A phenylalanine on a strand of the target sits in the middle of this binding site, with charged side chains nearby and a partly hydrophobic helical patch to one side. The target is endoribonuclease YbeY from a Gammaproteobacteria bacterium, and the binder is a 63-residue minibinder. All structures and changes in binding described here are computed predictions, with no measurement to confirm them.

Target sequence: MALDPKTEVEPDSYTPHPNNEVWVEFGALTENLDAQQVTAWVEAARASRTGTVCVRFVGEEEGRSLNSRFRKIFDATNVLAFPAHEKGILGDIAICIPTAAQEALNQGKSLTSHLAHLVVHGTLHLCGYDHNMVEEAEKMEAREAQVLRTFGFDDPYNQNG

Starting binder sequence: RRVRLRSSSLSEEARRALREDPEEGARDLARFLASFGFTVEPSPEEAARALLRGEEVELEVDR

Co-folded model of the target and the binder:
């Protein structure tokens, strides 16, 4: 049974925050994207799940010897989710900005909306959602669209093959 | 801290690259992950073998 409660009770002024920090690391320049936006996306996607999340945005680095084979790893997944098993930590999400920008262009969407989708997607993976089976994929995609809609973003799964 | 990479996160092309040249593929994978701040454990070669077996591998986060 999936437990997806809407969690927001108005916090009292002095309730200590649970173990649910979001850390955002910008390893490369991103256009007007700030940590508060990313945090809001993670918090909406994770809902009542606790545990620290670290979101890492990286750019393409000149001089790094990336084999074309492994560039396709990154192109194929768009976002990498790295679950943790440590108490109090959900895990890490890694997003390559140049790849995400190209995907946004190809899909006719803004980079910001695409990054929101990737962050939400990665966060749901950290929360245990999966898309290995058709039923699981539909459930995960519906949750992604629901979360993104609260920020005014279109359903990312309305795509033409 | 420690996080995990599942074999299912790899594309078909990445799996093929690891099978065709496991030693070079392992080094390339390690370099790719290092660009995000992750270090493969216990070694790139063991990590590549585990991924080809469909297993998870552990990564050390240098943050």
């Amino acid at each position: 049974m999936a437990l997806d409660p809407k969690t927001e009770v108005e916090p009292d002024s002095y309730t200590p925050h649970p173990n649910n920090e979001v850390w955002v690391e910008f390893g490369a320049l991103t256009e007007n994207l700030d940590a508060q936006q990313v945090t809001a996306w993670v918090e909406a996607a994770r809902a009542s799940r606790t545990g620290t999340v670290c979101v890492r945005f990286v750019g393409e680095e000149e001089g790094r010897s990336l084999n074309s084979r492994f560039r396709k790893i990154f192109d194929a997944t768009n976002v990498l989710a790295f679950p943790a098993h440590e108490k109090g930590i959900l895990g890490d999400i890694a997003i390559c900005i140049p790849t995400a920008a190209q995907e946004a262009l190809n899909q006719g969407k803004s980079l910001t909306s695409h990054l929101a989708h990737l962050v939400v997607h990665g966060t749901l993976h950290l929360c245990g959602y999966d898309h290995n089976m058709v039923e699981e994929a539909e459930k995960m995609e519906a949750r992604e669209a629901q979360v993104l809609r609260t920020f005014g973003f279109d359903d990312p799964y309305n795509q033409n093959g | 801290r420690r996080v995990r990479l599942r074999s299912s996160s790899l594309s078909e092309e990445a799996r093929r690259a690891l099978r065709e040249d496991p030693e070079e593929g392992a080094r390339d994978l390690a370099r790719f992950l290092a660009s995000f701040g992750f270090t493969v454990e216990p070694s790139p070669e063991e990590a590549a073998r585990a991924l080809l077996r469909g297993e998870e591998v552990e990564l050390e986060v240098d943050r």

That phenylalanine is target Phe82. At the start, binder Val3, Leu5, Leu33, Phe38 and Leu59 gather around it, while the binder's first two helices meet the helical patch around target Phe70 and Ile73. Every mutation is made in the binder, and each mutant is compared with the parent, meaning the best design so far.

Put simply, changing leucine 5 to isoleucine is predicted to make the binder hold the target less tightly. Leu5, on the binder's first strand, rests against target Phe82, whereas the mutant cannot be placed on the target with confidence. The two side chains share size and hydrophobicity, so shape probably matters here. Leucine stays.

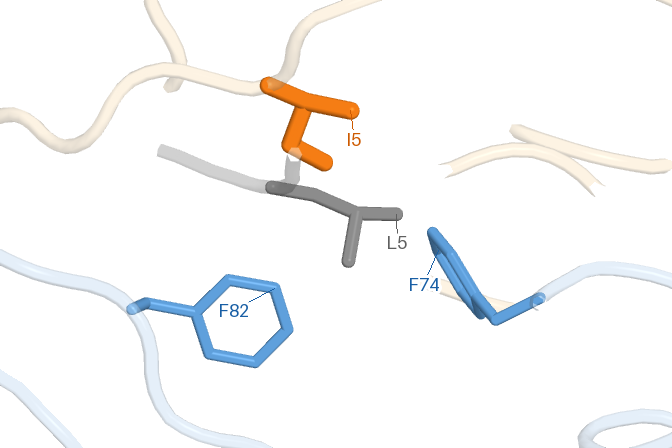
Leucine 5 to isoleucine near target Phe74 and Phe82, with the old side chain in gray, the new one in orange and target residues in blue. These views use one predicted model apiece and draw its polar contacts as dashes; a bond that most other predictions lack is treated as absent in the text.

Valine 3 to threonine, computed against the parent, comes out negative for binding. Val3 lies on the same strand and also touches target Phe82, and the mutant has no reliable bound arrangement. Threonine swaps a methyl for a hydroxyl, which is probably costly to bury against an aromatic ring. Valine is kept.

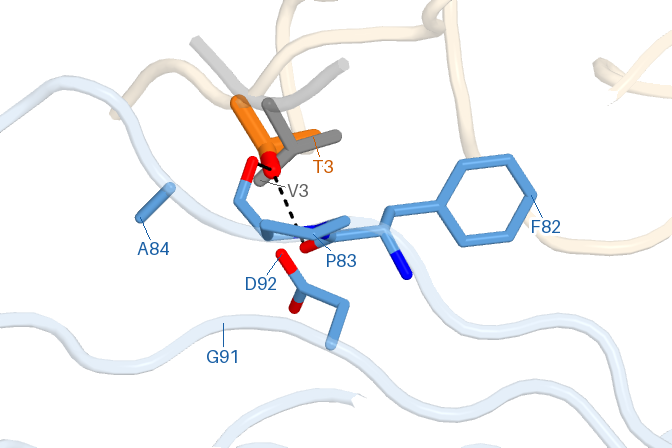
Valine 3 to threonine, with target Phe82, Pro83, Ala84, Gly91 and Asp92.

Following arginine 4 to tyrosine together with glutamate 13 to aspartate, the binder is expected to bind more tightly. Tyr4 keeps the first strand's backbone hydrogen bond to target Pro83 and still lies against His85, though arginine's hydrogen bond to that histidine is gone. In the first helix, the shorter Asp13 gives up glutamate's contact with target Lys72, and binder Glu24 gains a salt bridge to target Arg69. This mutant alone cannot show which mutation helps. It becomes the parent.

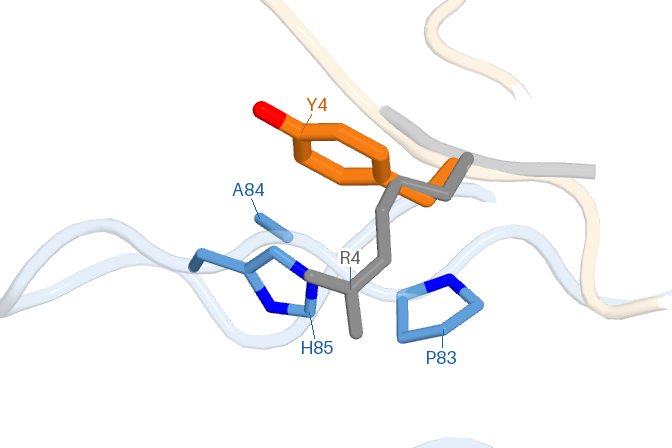
Arginine 4 to tyrosine, with target Pro83, Ala84 and His85.

If aspartate 13 is changed back to glutamate, predicted binding stays about the same. The contact with target Lys72 returns, and the bridge from binder Glu24 to target Arg69 disappears. Either acid evidently serves, which points to Tyr4 as the source of the previous gain. The parent retains Asp13.

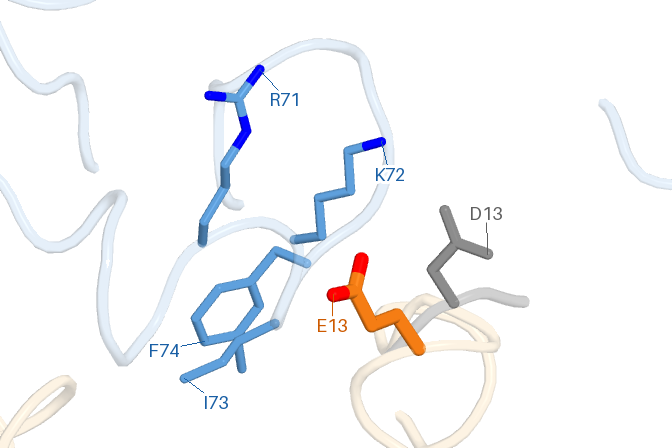
Aspartate 13 to glutamate, with target Arg71, Lys72, Ile73 and Phe74.

In short, serine 35 to alanine tightens the binder's modelled hold on the target. Ser35, in the second helix, only grazes target Val58 and Leu66. Alanine settles against Leu66, and neighbouring binder Phe36 gains contact with target Arg56. Dropping the hydroxyl plausibly suits these nonpolar neighbours, and alanine also favors a helix. Ala35 is carried forward.

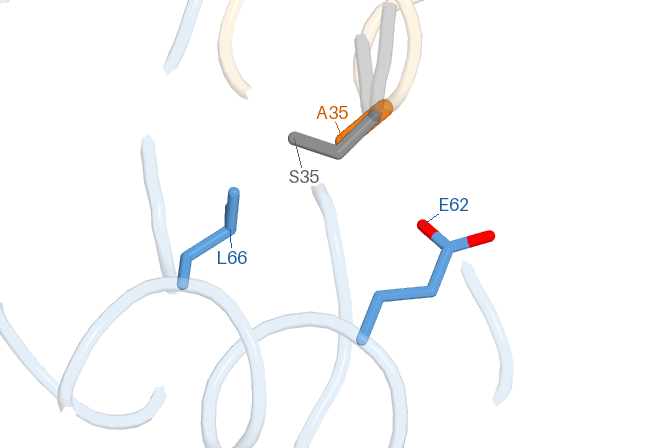
Serine 35 to alanine, with target Glu62 and Leu66.

Computed against the parent, tyrosine 4 to arginine is strongly negative for binding. Both residues make the backbone bond to target Pro83 and touch His85, and the mutant even adds contacts from binder Leu5 and Ser11 to the helical patch. The contacts therefore do not explain the loss. An aromatic ring may simply partner histidine better than a flexible, charged chain does. Tyr4 remains.

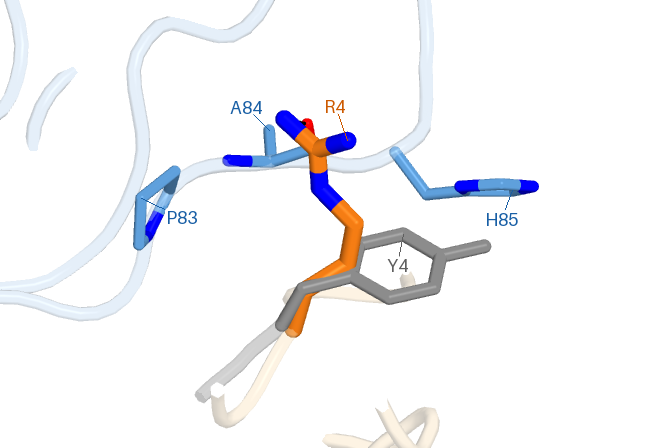
Tyrosine 4 to arginine, beside target Pro83, Ala84 and His85.

After phenylalanine 38 to tyrosine, the binder is predicted to bind less tightly. Phe38 reaches from a loop to target Arg56, Phe82 and Asp92. Tyrosine keeps those contacts and adds hydrogen bonds to Arg56 and Asp92, but binder Phe36 loses its packing and backbone hydrogen bond with Arg56. The new bonds may not repay that loss and the cost of taking a hydroxyl out of water. The parent is unchanged.

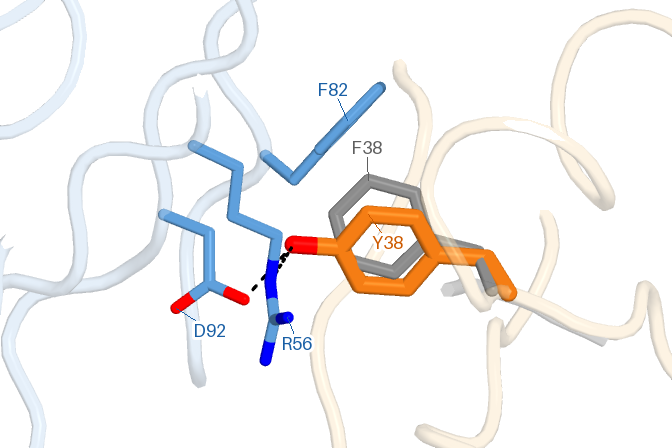
Phenylalanine 38 to tyrosine, with target Arg56, Phe82 and Asp92.

If leucine 5 to lysine is introduced, computed binding weakens sharply. Where leucine lay against target Phe82, there is now no dependable model of the complex. A charge is probably unwelcome in this hydrophobic cluster, although the isoleucine result suggests that hydrophobicity alone is not enough. Leu5 is retained.

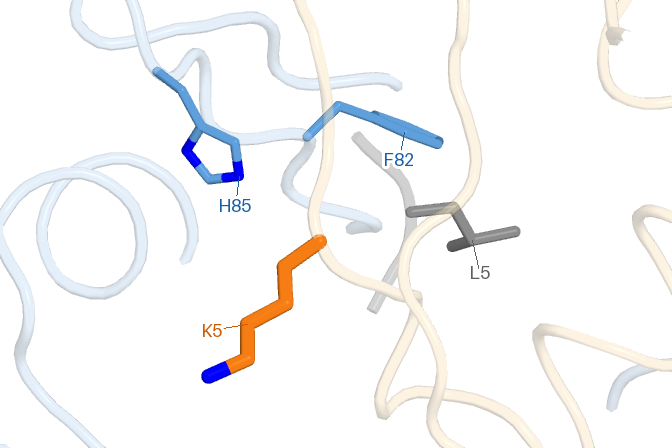
Leucine 5 to lysine, overlaid on the parent's pose, with target Phe82 and His85.

Put simply, leucine 10 to serine combined with leucine 59 to lysine leaves a far weaker predicted grip. In the parent, loop residue Leu10 touches target Phe74, and Leu59 on the second strand touches Phe82. The mutant cannot be positioned with any certainty. Each mutation takes a nonpolar partner from an aromatic ring, so either could be responsible, and neither is kept.

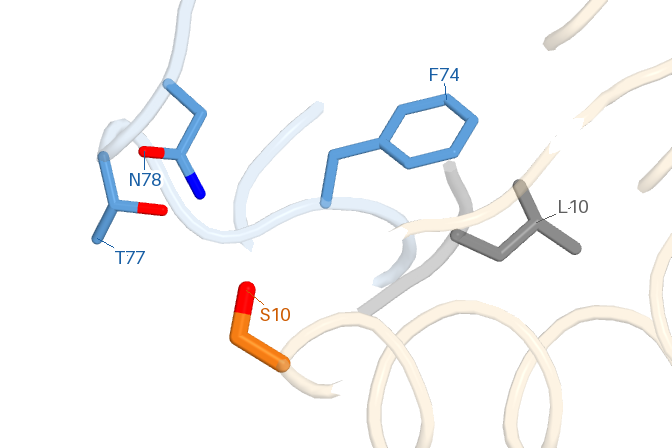
Leucine 10 to serine, overlaid on the parent's pose, with target Phe74, Thr77 and Asn78.

For phenylalanine 38 to methionine, the computed comparison with the parent is flat. Methionine still reaches target Phe82 and Asp92 but no longer Arg56, and binder Ser11 gains hydrogen bonds to the backbone of target Lys72 and Ile73. A flexible nonpolar chain can apparently stand in for the ring. With no clear gain, the parent keeps Phe38.

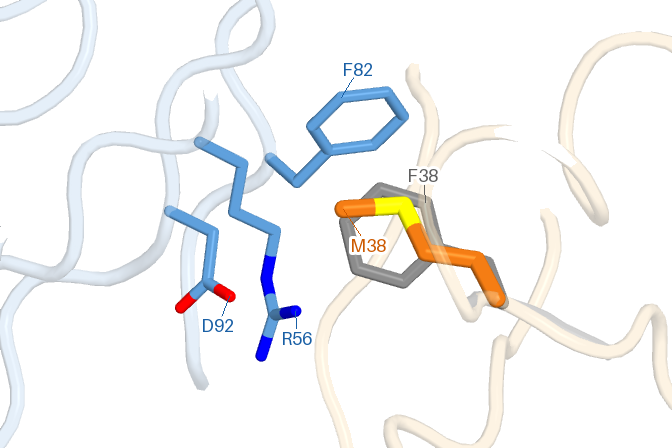
Phenylalanine 38 to methionine, with target Arg56, Phe82 and Asp92.

Following arginine 6 to methionine, the binder is expected to bind less tightly. This loop position, just past the first strand, lies against target Pro83 with either side chain, so the contacts offer no explanation. Arginine's charge or its preference for water may matter, and it stays.

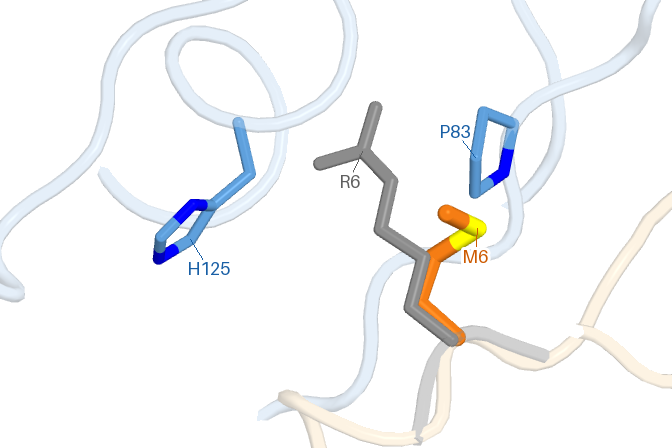
Arginine 6 to methionine, with target Pro83 and His125.

If the binder takes phenylalanine 38 to asparagine, predicted binding falls steeply. Asparagine only brushes target Phe82 and gives up Arg56 and Asp92. Binder Ala35 also loses target Leu66, and binder Phe36 no longer leans on Arg56. A short polar amide seems a poor cover for Phe82, and the Ser11 hydrogen bonds, which appear again, do not compensate. The mutant is set aside.

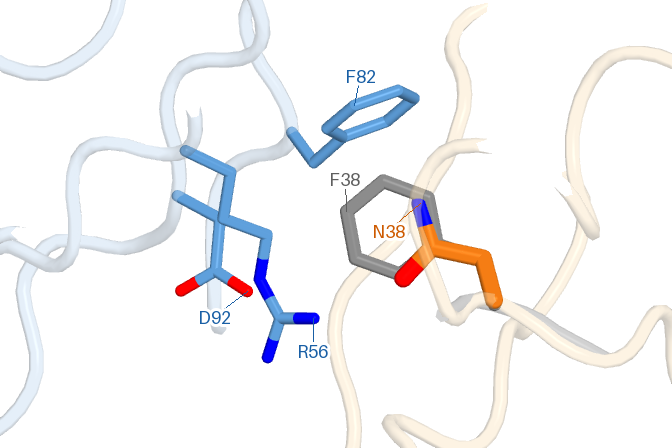
Phenylalanine 38 to asparagine, with target Arg56, Phe82 and Asp92.

In plain terms, phenylalanine 38 to glutamine loosens the modelled hold on the target. Of phenylalanine's contacts, only that with target Phe82 survives, and binder Ala35 and Phe36 suffer the same losses as with asparagine. Glutamine's extra methylene may explain the smaller penalty, while the contrast with similarly sized methionine suggests that polarity is the problem. The parent stands.

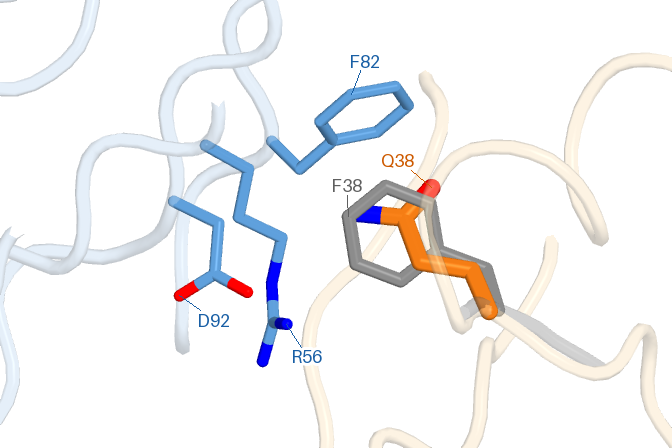
Phenylalanine 38 to glutamine, with target Arg56, Phe82 and Asp92.

Serine 11 to proline, computed against the parent, is positive for binding. Ser11 skims target Ile73 and Phe74 from the loop before the first helix, whereas proline sits against Ile73. Binder Asp13 also reaches Ile73, and binder Glu20 forms a salt bridge with target Arg69. In the second helix, Ala35 trades target Leu66 for Glu62, and Phe36 loses packing against target Arg56 and Ile95. Proline probably helps by offering a nonpolar ring and stiffening the loop. This mutant is the new parent.

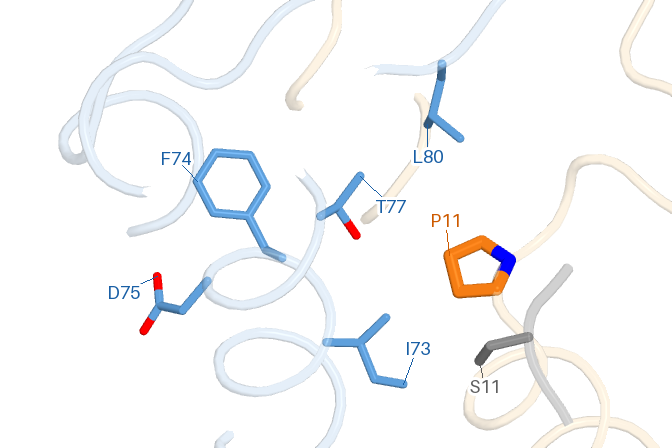
Serine 11 to proline, with target Ile73, Phe74, Asp75, Thr77 and Leu80.

Following proline 44 to leucine, the binder is predicted to bind much less tightly. Neither residue makes lasting contact with the target from this position in the third helix, yet the binder shifts on the site. Its Asp13, Ala14 and Ala17 lose contacts with target Ile73, Phe70 and Arg69 respectively, while its Pro11, Leu18 and Asp28 find new ones. The effect is presumably indirect, through the binder's own fold. Pro44 is kept.

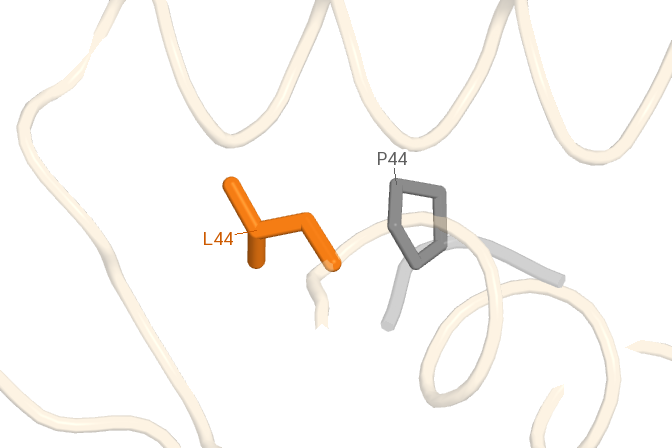
Proline 44 to leucine, with the parent overlaid on the mutant's pose and no target residue near enough to draw.

If alanine 14 to leucine and alanine 17 to threonine are introduced together, modelled binding weakens greatly. In the parent's first helix, Ala14 fits against target Phe70 and Ile73, and Ala17 against Arg69 and Phe70. Leu14 scarcely reaches Ile73, and Thr17 has no stable contact. Target Arg69 exchanges binder Glu20 for Glu24 and Asp28. The larger side chains may prop the helix away from the target, though their separate effects are unknown. Both alanines stay.

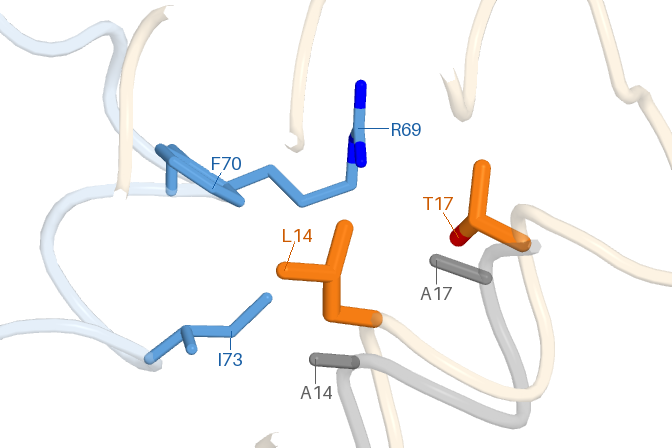
Alanine 14 to leucine and alanine 17 to threonine, with target Arg69, Phe70 and Ile73.

Simply put, phenylalanine 38 to valine is predicted to make the binder stick more tightly. In this parent Phe38 touches target Phe82 and Asp92. Valine keeps only Phe82, and binder Phe36 gains contact with target Thr77. A compact nonpolar side chain may cover Phe82 while letting its neighbours settle, consistent with methionine being tolerated and the more polar replacements doing worse. Val38 joins the parent.

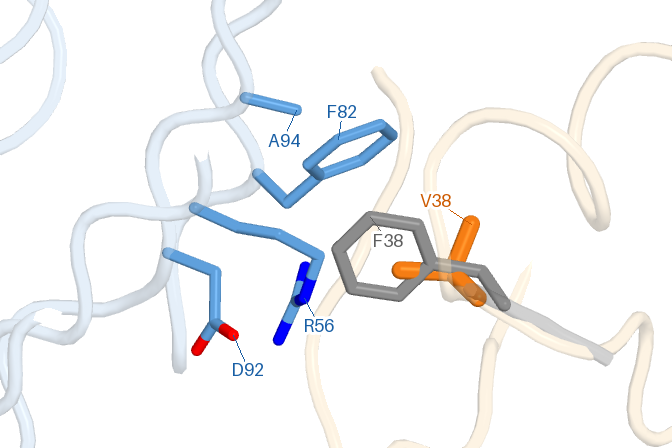
Phenylalanine 38 to valine, with target Arg56, Phe82, Asp92 and Ala94.

Computed against the parent, leucine 59 to lysine on its own is strongly negative for binding. The leucine's contact with target Phe82 vanishes, and lysine finds no lasting replacement. Binder Phe36 loses its backbone hydrogen bond to target Arg56, and binder Glu56 no longer rests on target His85. The charge probably disrupts the cluster around Phe82. This could account for the earlier double mutant, leaving the effect of serine at position 10 unresolved. Leu59 stays.

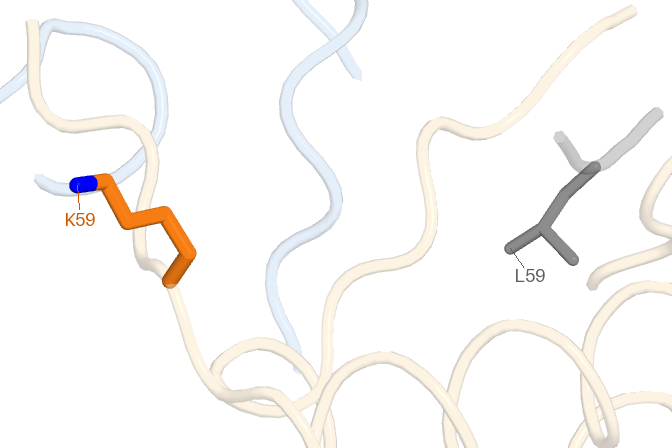
Leucine 59 to lysine, with the parent overlaid on the mutant's pose and no target residue close enough to show.

The best design overall carries arginine 4 to tyrosine, serine 11 to proline, glutamate 13 to aspartate, serine 35 to alanine and phenylalanine 38 to valine. It is predicted to bind far better than the starting binder, and its interface is modelled with confidence.

Final binder sequence: RRVYLRSSSLPEDARRALREDPEEGARDLARFLAAFGVTVEPSPEEAARALLRGEEVELEVDR

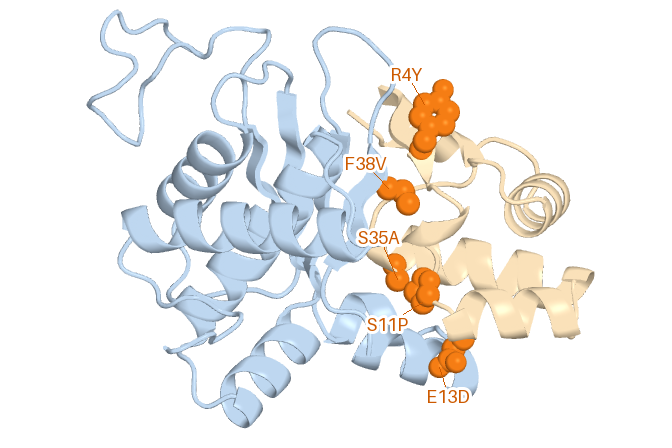
The whole final complex, with the target in pale blue, the binder in pale orange and side chains that differ from the start as orange spheres.

The predictions favor a binder that surrounds target Phe82 with well-fitted aliphatic side chains: valine at positions 3 and 38, and leucine at 5 and 59. Beside this cluster, the first strand makes a backbone hydrogen bond to target Pro83, with tyrosine preferred over arginine at position 4, against target His85, and arginine over methionine at 6.

Facing the target's helical patch, they favor proline at binder position 11 and alanine at 35, along with the alanine pair at 14 and 17, while either acid serves at 13. Binder Phe32 and Phe36 provide broad aromatic packing that includes target Phe74 and Leu80. Salt bridges join binder Arg1, Arg2, Glu20 and Arg63 to target Asp92, Glu86, Arg69 and Glu25 respectively. No mutant tests these phenylalanines or charged residues directly.

The predictions argue against polar or charged groups around target Phe82, even ones that add hydrogen bonds, and against isoleucine at binder position 5. They also disfavor enlarging Ala14 and Ala17 together, and putting leucine in place of Pro44, which appears to support the interface from a distance.